# Redesigning an antibody Fv against MLP328

The target is MLP-like protein 328 (MLP328) from Arabidopsis thaliana. The site considered here spans several strands and their neighbouring helices and loops.

Target sequence: MATSGTYVTEVPLKGSAEKHYKRWRSENHLFPDAIGHHIQGVTIHDGEWDSHGAIKIWNYTCDGKPEVFKERREIDDENMAVTFRGLEGHVMEQLKVYDVIFQFIQKSPDDIICKITMIWEKQNDDMPEPSNYMKFVKSLAADMDDHVLKA

Starting Fv: VH: EVQLVQSGAEVKKPGSSVKVSCKASGGTFSSYAIGWVRQAPGQGLEWMGGIIPIFGTADYAQKFQGRVTITADESTTTAYMELSGLTSDDTAVYYCAREGDYWYYFDYWGQGTTVTVSS VL: EIVLTQSPDFQSVTPKEKVTITCRASQSIGSSLHWYQQKPDQPPKLLIKYASQSFSGVPSRFSGSGSGTDFTLTINGLEAEDAGTYYCHQSSSLPYTFGPGTKVDIK

Predicted complex (target, then binder):
Amino acid sequence: MATSGTYVTEVPLKGSAEKHYKRWRSENHLFPDAIGHHIQGVTIHDGEWDSHGAIKIWNYTCDGKPEVFKERREIDDENMAVTFRGLEGHVMEQLKVYDVIFQFIQKSPDDIICKITMIWEKQNDDMPEPSNYMKFVKSLAADMDDHVLKA
Amino acid sequence: EVQLVQSGAEVKKPGSSVKVSCKASGGTFSSYAIGWVRQAPGQGLEWMGGIIPIFGTADYAQKFQGRVTITADESTTTAYMELSGLTSDDTAVYYCAREGDYWYYFDYWGQGTTVTVSS
Amino acid sequence: EIVLTQSPDFQSVTPKEKVTITCRASQSIGSSLHWYQQKPDQPPKLLIKYASQSFSGVPSRFSGSGSGTDFTLTINGLEAEDAGTYYCHQSSSLPYTFGPGTKVDIK
Repeated sequence: MATSGTYVTEVPLKGSAEKHYKRWRSENHLFPDAIGHHIQGVTIHDGEWDSHGAIKIWNYTCDGKPEVFKERREIDDENMAVTFRGLEGHVMEQLKVYDVIFQFIQKSPDDIICKITMIWEKQNDDMPEPSNYMKFVKSLAADMDDHVLKA
Repeated sequence: EVQLVQSGAEVKKPGSSVKVSCKASGGTFSSYAIGWVRQAPGQGLEWMGGIIPIFGTADYAQKFQGRVTITADESTTTAYMELSGLTSDDTAVYYCAREGDYWYYFDYWGQGTTVTVSS
Repeated sequence: EIVLTQSPDFQSVTPKEKVTITCRASQSIGSSLHWYQQKPDQPPKLLIKYASQSFSGVPSRFSGSGSGTDFTLTINGLEAEDAGTYYCHQSSSLPYTFGPGTKVDIK
């Protein structure tokens, strides 16, 4: 029996939801300089940095291990949300569905929430749940916070 | 030490295919991408495509889409590039090269395989 | 696809002098620009990664600079063994592309 689920978490951030959203929506080329201990590189496979439906390849370190991930993004400007739909990569050996939604919500003039939703399904019953990947993406959002404030 | 050793030179007729092998040693094969770059006589370098073993599929430059097939065999740590429908414009030295630890630059190169297409 | 151009196409340089080679990208590539040296009948060798980071074993006379669209490779004090062709390479987006090369000869 295949096992699937949805994880949801909220990361408190400072500043402007619009600026945080722009970083995740359009400025992924800045990630290696900002959070290089997590993200070592991002390459456009298809489309542009800011295109709905673009395909990008991410090189990152999760739990001390270098990994690669290819995603197609979906952009929802009305809700300031970007979805990374998993296509290929180390995570796709464990999961046959892996979609991560980052939504930025302004709570007050200086306080925002990054709501992270992870939709997943295991490749088979022997695979672990992706709690380490949820911890990882949560840390990306948290550690990017200081670098968006300086902009 | 990382080494990439390619198969020997080939002479081919127009319309045929060539398959070049690239044996990797030293380092972890599955952790690095293998790219293919060619160089026509007196010309510059041209990226043809590459494979990241974990993806199971290769990426190709548009110019070669439909004519090139790039594969990898983890059990033998060997990558392959097959180019079909050869013309005299395909006469070149074909290099395999390993992408570095973060998969963006070519840190080690094979010795090259000369392919000559003539009638 | 990102086009790289290089200048000059060719230089003939007296030993011990400074060599400057430029690479220009058709759109911003950040620091995802790499430099290679190729000697006759040899494969290319990596010199500089990410615009300015020297690769292991590369002599200190080689340095790189730039970001965005304009990049420079500098050889401070040319040696006879440095004769060859120098290529820039971008890894910001697929397909990867190379510059057309700059040939450096010893005068």

Numbering is sequential along each chain, and binder residues are marked VH or VL. Every structure is modelled, and every verdict on binding comes from a computed assessment of the interface, not an experiment.

## Trial 1: VH Y105A, F106M and Y108V

These replacements fall in CDR-H3. The starting Fv cannot be placed reliably on the target, so the old contacts are unknown. Predicted affinity rises sharply, and this design becomes the current lead.

None of the new residues touches the target consistently, so direct contacts do not explain the gain. Removing aromatic bulk may let the loop settle differently.

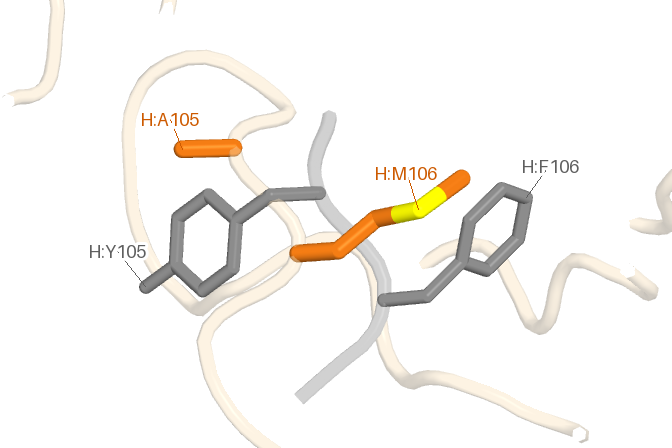
VH Y105A and F106M, with old side chains gray and new ones orange; target residues, blue in other close-ups, are too distant to appear. Throughout, dashed lines are the polar contacts of just the one model drawn; the description keeps to bonds found in a majority of the models.

## Trial 2: VH E99Q and A105G

Neither CDR-H3 residue has a lasting target contact. Predicted binding is essentially unchanged, and the current lead stays.

The new residues also lack steady partners, which may be why removing a charge and a methyl group matters little.

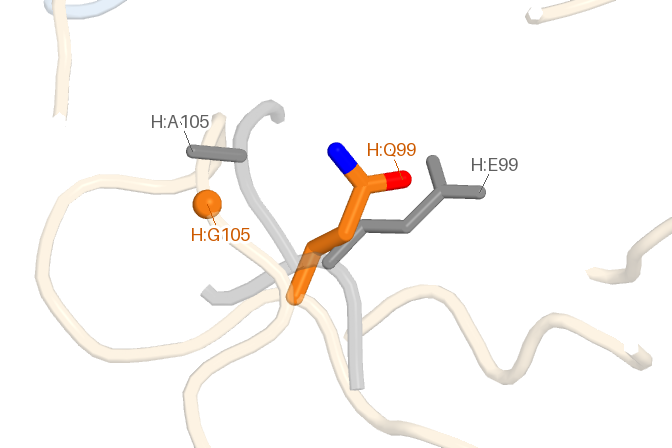
VH E99Q and A105G, with no target residue near enough to draw.

## Trial 3: VH A105G and VL S91Y

VL S91 in CDR-L3 makes a backbone hydrogen bond to target T43, while VH A105 has no regular partner. The pair is predicted to be tolerated, without gain, and is not kept.

VL Y91 only grazes target T43, and VH Y104 leaves target N59. The added ring apparently finds little useful packing.

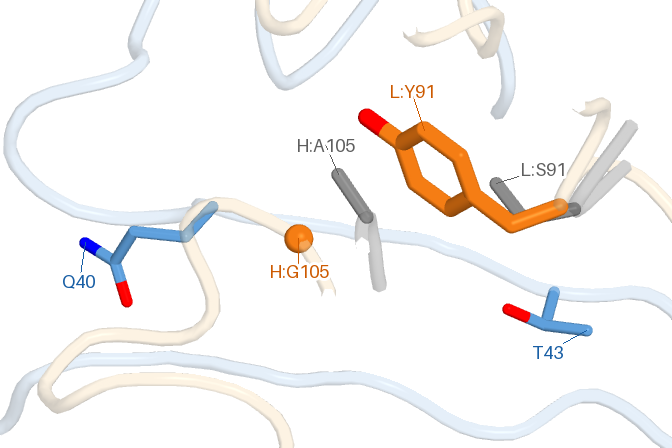
VL S91Y and VH A105G with target Q40 and T43.

## Trial 4: VH I54F and A105G

VH I54 in CDR-H2 rests against target H90 and E93, and its replacement accompanies the same glycine. Computed binding goes down steeply, so the current lead stands.

The Fv no longer docks convincingly. Since earlier trials tolerate VH A105G, the likelier cause is a rigid phenyl ring crowding the target helix.

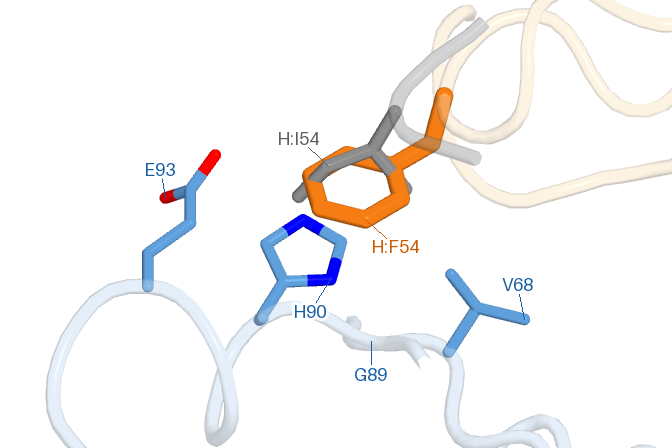
VH I54F with target V68, G89, H90 and E93.

## Trial 5: VH A105G and VL S92R

The glycine now comes with a replacement of VL S92, which pairs backbones with target I44 and hydrogen-bonds to target W49. The combination is predicted to be severely damaging and is dropped.

No reliable binding arrangement remains. Arginine probably cannot fit where the small serine brings CDR-L3 against the target strand.

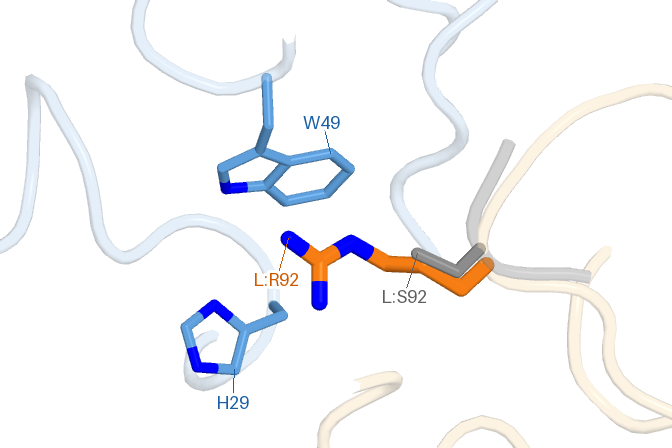
VL S92R with target H29 and W49.

## Trial 6: VH S30R and A105G

VH S30 in CDR-H1 just brushes target H90, and VH A105 still lacks a partner. Predicted binding is improved, and both replacements enter the current lead.

VH R30 forms a salt bridge with target E93, while VH Y104 shifts from target N59 to P32. Arginine's reach and positive charge plausibly explain the gain, although it is never tested alone.

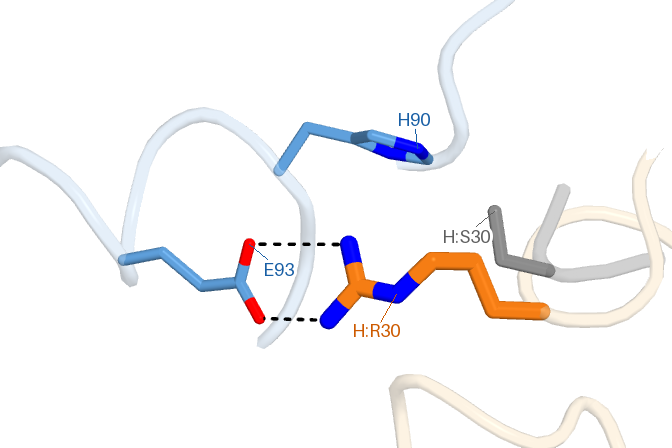
VH S30R with target H90 and E93.

## Trial 7: VH G35S, G50W and E99Y; VL S32Y and S93R

Among the old residues, only VL S93 in CDR-L3 reaches the target, lightly, at T43 and I44. The set is computed to be favorable and is carried forward whole.

VL Y32 in CDR-L1 lies against target H29 and hydrogen-bonds to its backbone. VL R93 rests on target I44, bonds to the backbone of target G47 and forms a salt bridge with target E48. VH W50 skims target T43 and I57, while VH S35 and Y99 find no steady partners. Elsewhere, contacts form with target G41, N59 and F69, and some packing on target P32 and Q40 disappears. The longer VL side chains may span gaps that serine cannot, but their contributions are not separable.

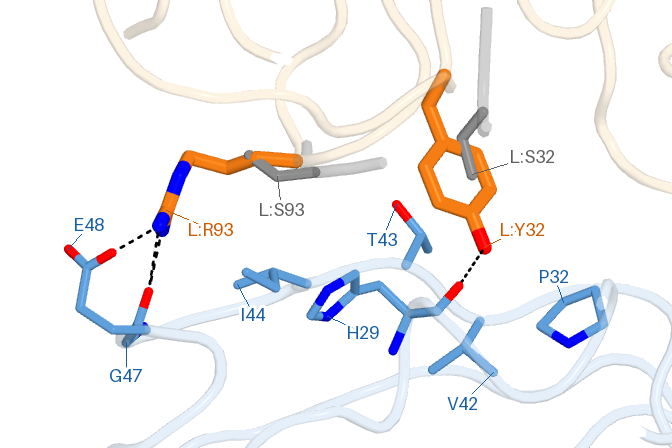
VL S93R and S32Y with target residues including H29, I44, G47 and E48.

## Trial 8: VH W103I and VL Y96G

VH W103 in CDR-H3 covers target G41, T43, I57, W58 and N59. VL Y96 in CDR-L3 packs against target T43 and hydrogen-bonds to it. Predicted affinity probably falls, and neither replacement is adopted.

VH I103 scarcely reaches target Q40, and VL G96 holds no contact. VH Y104 picks up target G41 and T43, perhaps only partly making up for the missing aromatic surface.

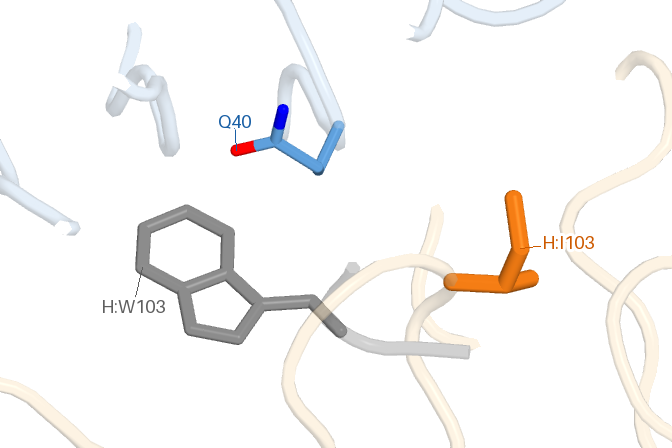
VH W103I near target Q40, with the old binder laid onto the new pose.

## Trial 9: VH S35G and W103F

VH S35 has no persistent contact, whereas VH W103 spreads across the target strands. Computed binding holds about level, leaving the current lead in place.

VH F103 retains target I57, W58 and N59, and VL Y50 gains a hydrogen bond to target D33. A smaller ring seems sufficient for this patch.

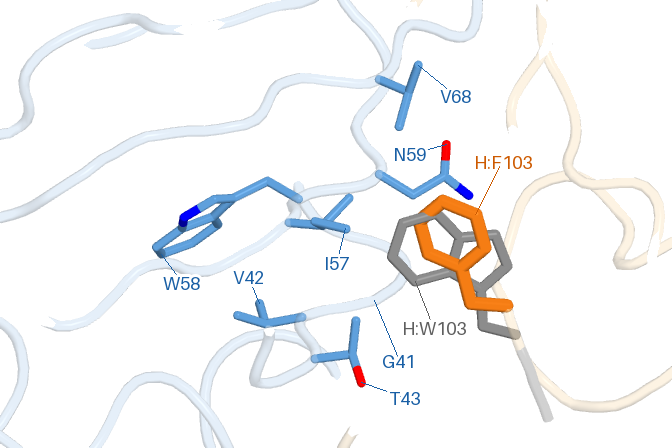
VH W103F with target residues including I57, W58 and N59.

## Trial 10: VH W103K and Y104W; VL G30Y

VH W103 occupies the strand patch, VH Y104 lightly touches target P32 and Q40, and VL G30 in CDR-L1 has no stable contact. The combination is predicted to be advantageous and becomes the current lead.

VH W104 takes over packing against target G41, I57 and N59. VH K103 lies along target P32, forms a salt bridge with target D33 and pairs backbones with target Q40. VL Y30 meets target H29 and W49. The benefit may come from keeping an aromatic on the strands while adding a charge pair and ring packing nearby.

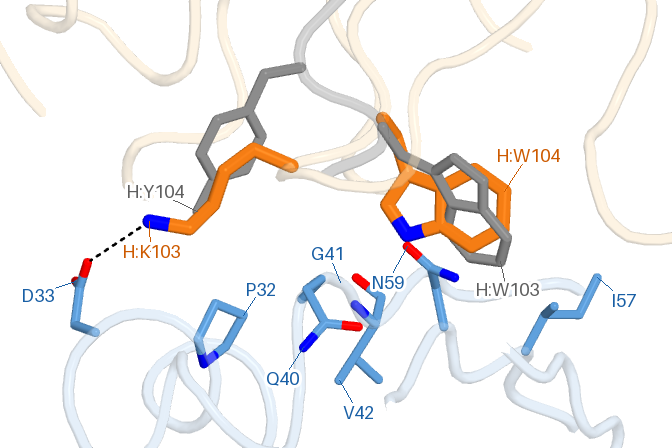
VH W103K and Y104W with target residues including P32, D33, Q40, I57 and N59.

## Trial 11: VL Y32E

VL Y32 sits against target H29 and hydrogen-bonds to the backbones of target H29 and V42. Predicted binding is reduced, so tyrosine stays.

Glutamate makes only glancing contact with those residues, and CDR-H3 contacts rearrange. This single replacement shows that the position matters, probably because tyrosine offers both a ring and a hydrogen-bond donor, which charged glutamate lacks.

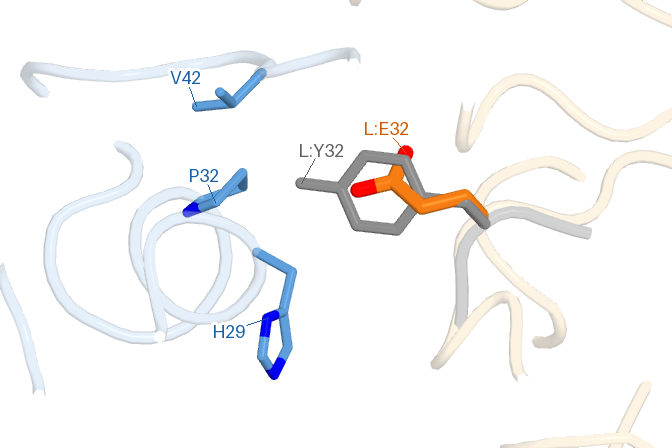
VL Y32E with target H29, P32 and V42.

## Trial 12: VH S31T and S35G

In CDR-H1, VH S31 hydrogen-bonds to target H90, while VH S35 has no steady partner. Predicted affinity hardly moves, and the current lead is retained.

Threonine keeps the bond and adds packing against target P66, E67 and H90, while VL Y32 loses its bond to target V42. Preserving the hydroxyl may matter more than adding surface.

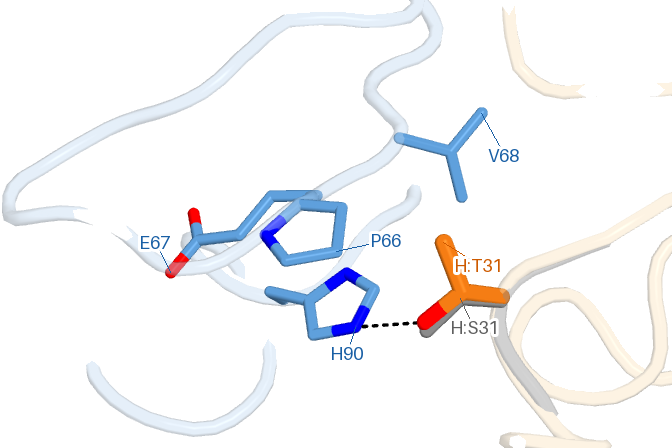
VH S31T with target P66, E67, V68 and H90.

## Trial 13: VH S35G and K103Y; VL Y30G

VH K103 engages target P32, D33 and Q40, VL Y30 leans on target H29 and W49, and VH S35 remains unengaged. The set is computed to be slightly unfavorable and is not kept.

VH Y103 preserves the packing and backbone bond but cannot form the salt bridge, and VL G30 loses the ring's contacts. Either loss could explain the small decline.

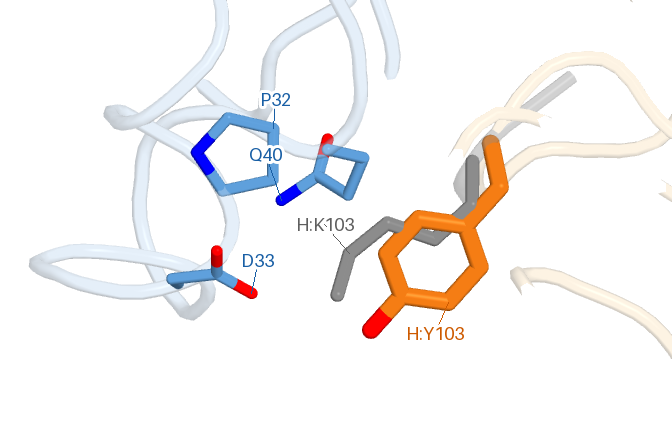
VH K103Y with target P32, D33 and Q40.

## Trial 14: VH G27Y and S31T

VH G27 in CDR-H1 has no lasting contact, and VH S31 bonds to target H90. Predicted binding is about unchanged, so the current lead continues.

VH Y27 finds no partner, and VH T31 repeats its earlier contacts. CDR-H3 gains packing elsewhere as VH K103 loses target P32 and its backbone bond to target Q40. These exchanges may roughly cancel.

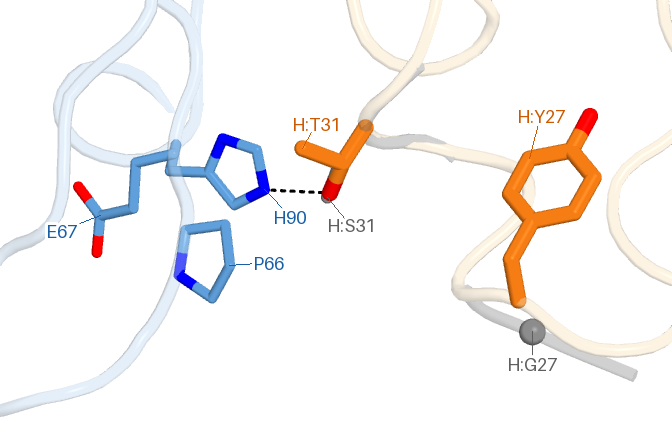
VH S31T and G27Y with target P66, E67 and H90.

## Trial 15: VL S31R

VL S31 in CDR-L1 makes no consistent target contact. Its replacement is predicted to be tolerated but brings no gain and is not adopted.

Arginine grazes target D33 without forming a salt bridge, suggesting that nearness to an opposite charge is not enough.

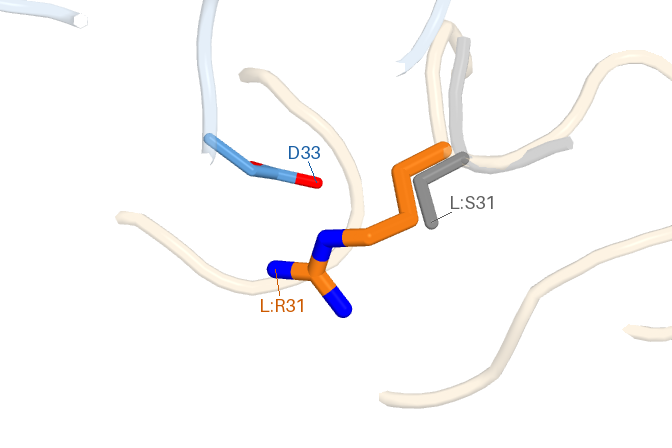
VL S31R with target D33.

## The final design

The best design overall comes from trial 10, with predicted binding far above the start. It carries VH S30R, G35S, G50W, E99Y, W103K, Y104W, Y105G, F106M and Y108V, plus VL G30Y, S32Y and S93R.

Final Fv: VH: EVQLVQSGAEVKKPGSSVKVSCKASGGTFRSYAISWVRQAPGQGLEWMGWIIPIFGTADYAQKFQGRVTITADESTTTAYMELSGLTSDDTAVYYCARYGDYKWGMDVWGQGTTVTVSS VL: EIVLTQSPDFQSVTPKEKVTITCRASQSIYSYLHWYQQKPDQPPKLLIKYASQSFSGVPSRFSGSGSGTDFTLTINGLEAEDAGTYYCHQSSRLPYTFGPGTKVDIK

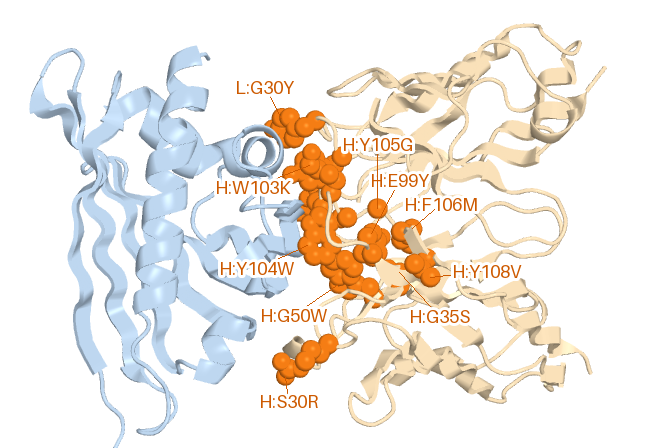
The final complex, with the target pale blue, the binder pale orange and side chains that differ from the start as orange spheres.

## What MLP328 wants from a binder

The predictions favor aromatic packing flanked by long, positive side chains. VH W104 and F55 cover the strands around target I57, while VL Y30 and Y32 meet target H29. VH R30 and K103 pair with target E93 and D33, respectively. Of these, only VL Y32 is tested by itself.

The models also favor CDR-L3 lying close along target T43 to H45, with backbone bonds from VL S91, S92 and L94, packing from VL R93 and a tyrosine at VL 96. Away from direct contact, they prefer less bulk across VH 105, 106 and 108 as a group.

They argue against arginine at VL 92, phenylalanine at VH 54, glutamate at VL 32 and, less certainly, removing the rings at VH 103 and VL 96 together.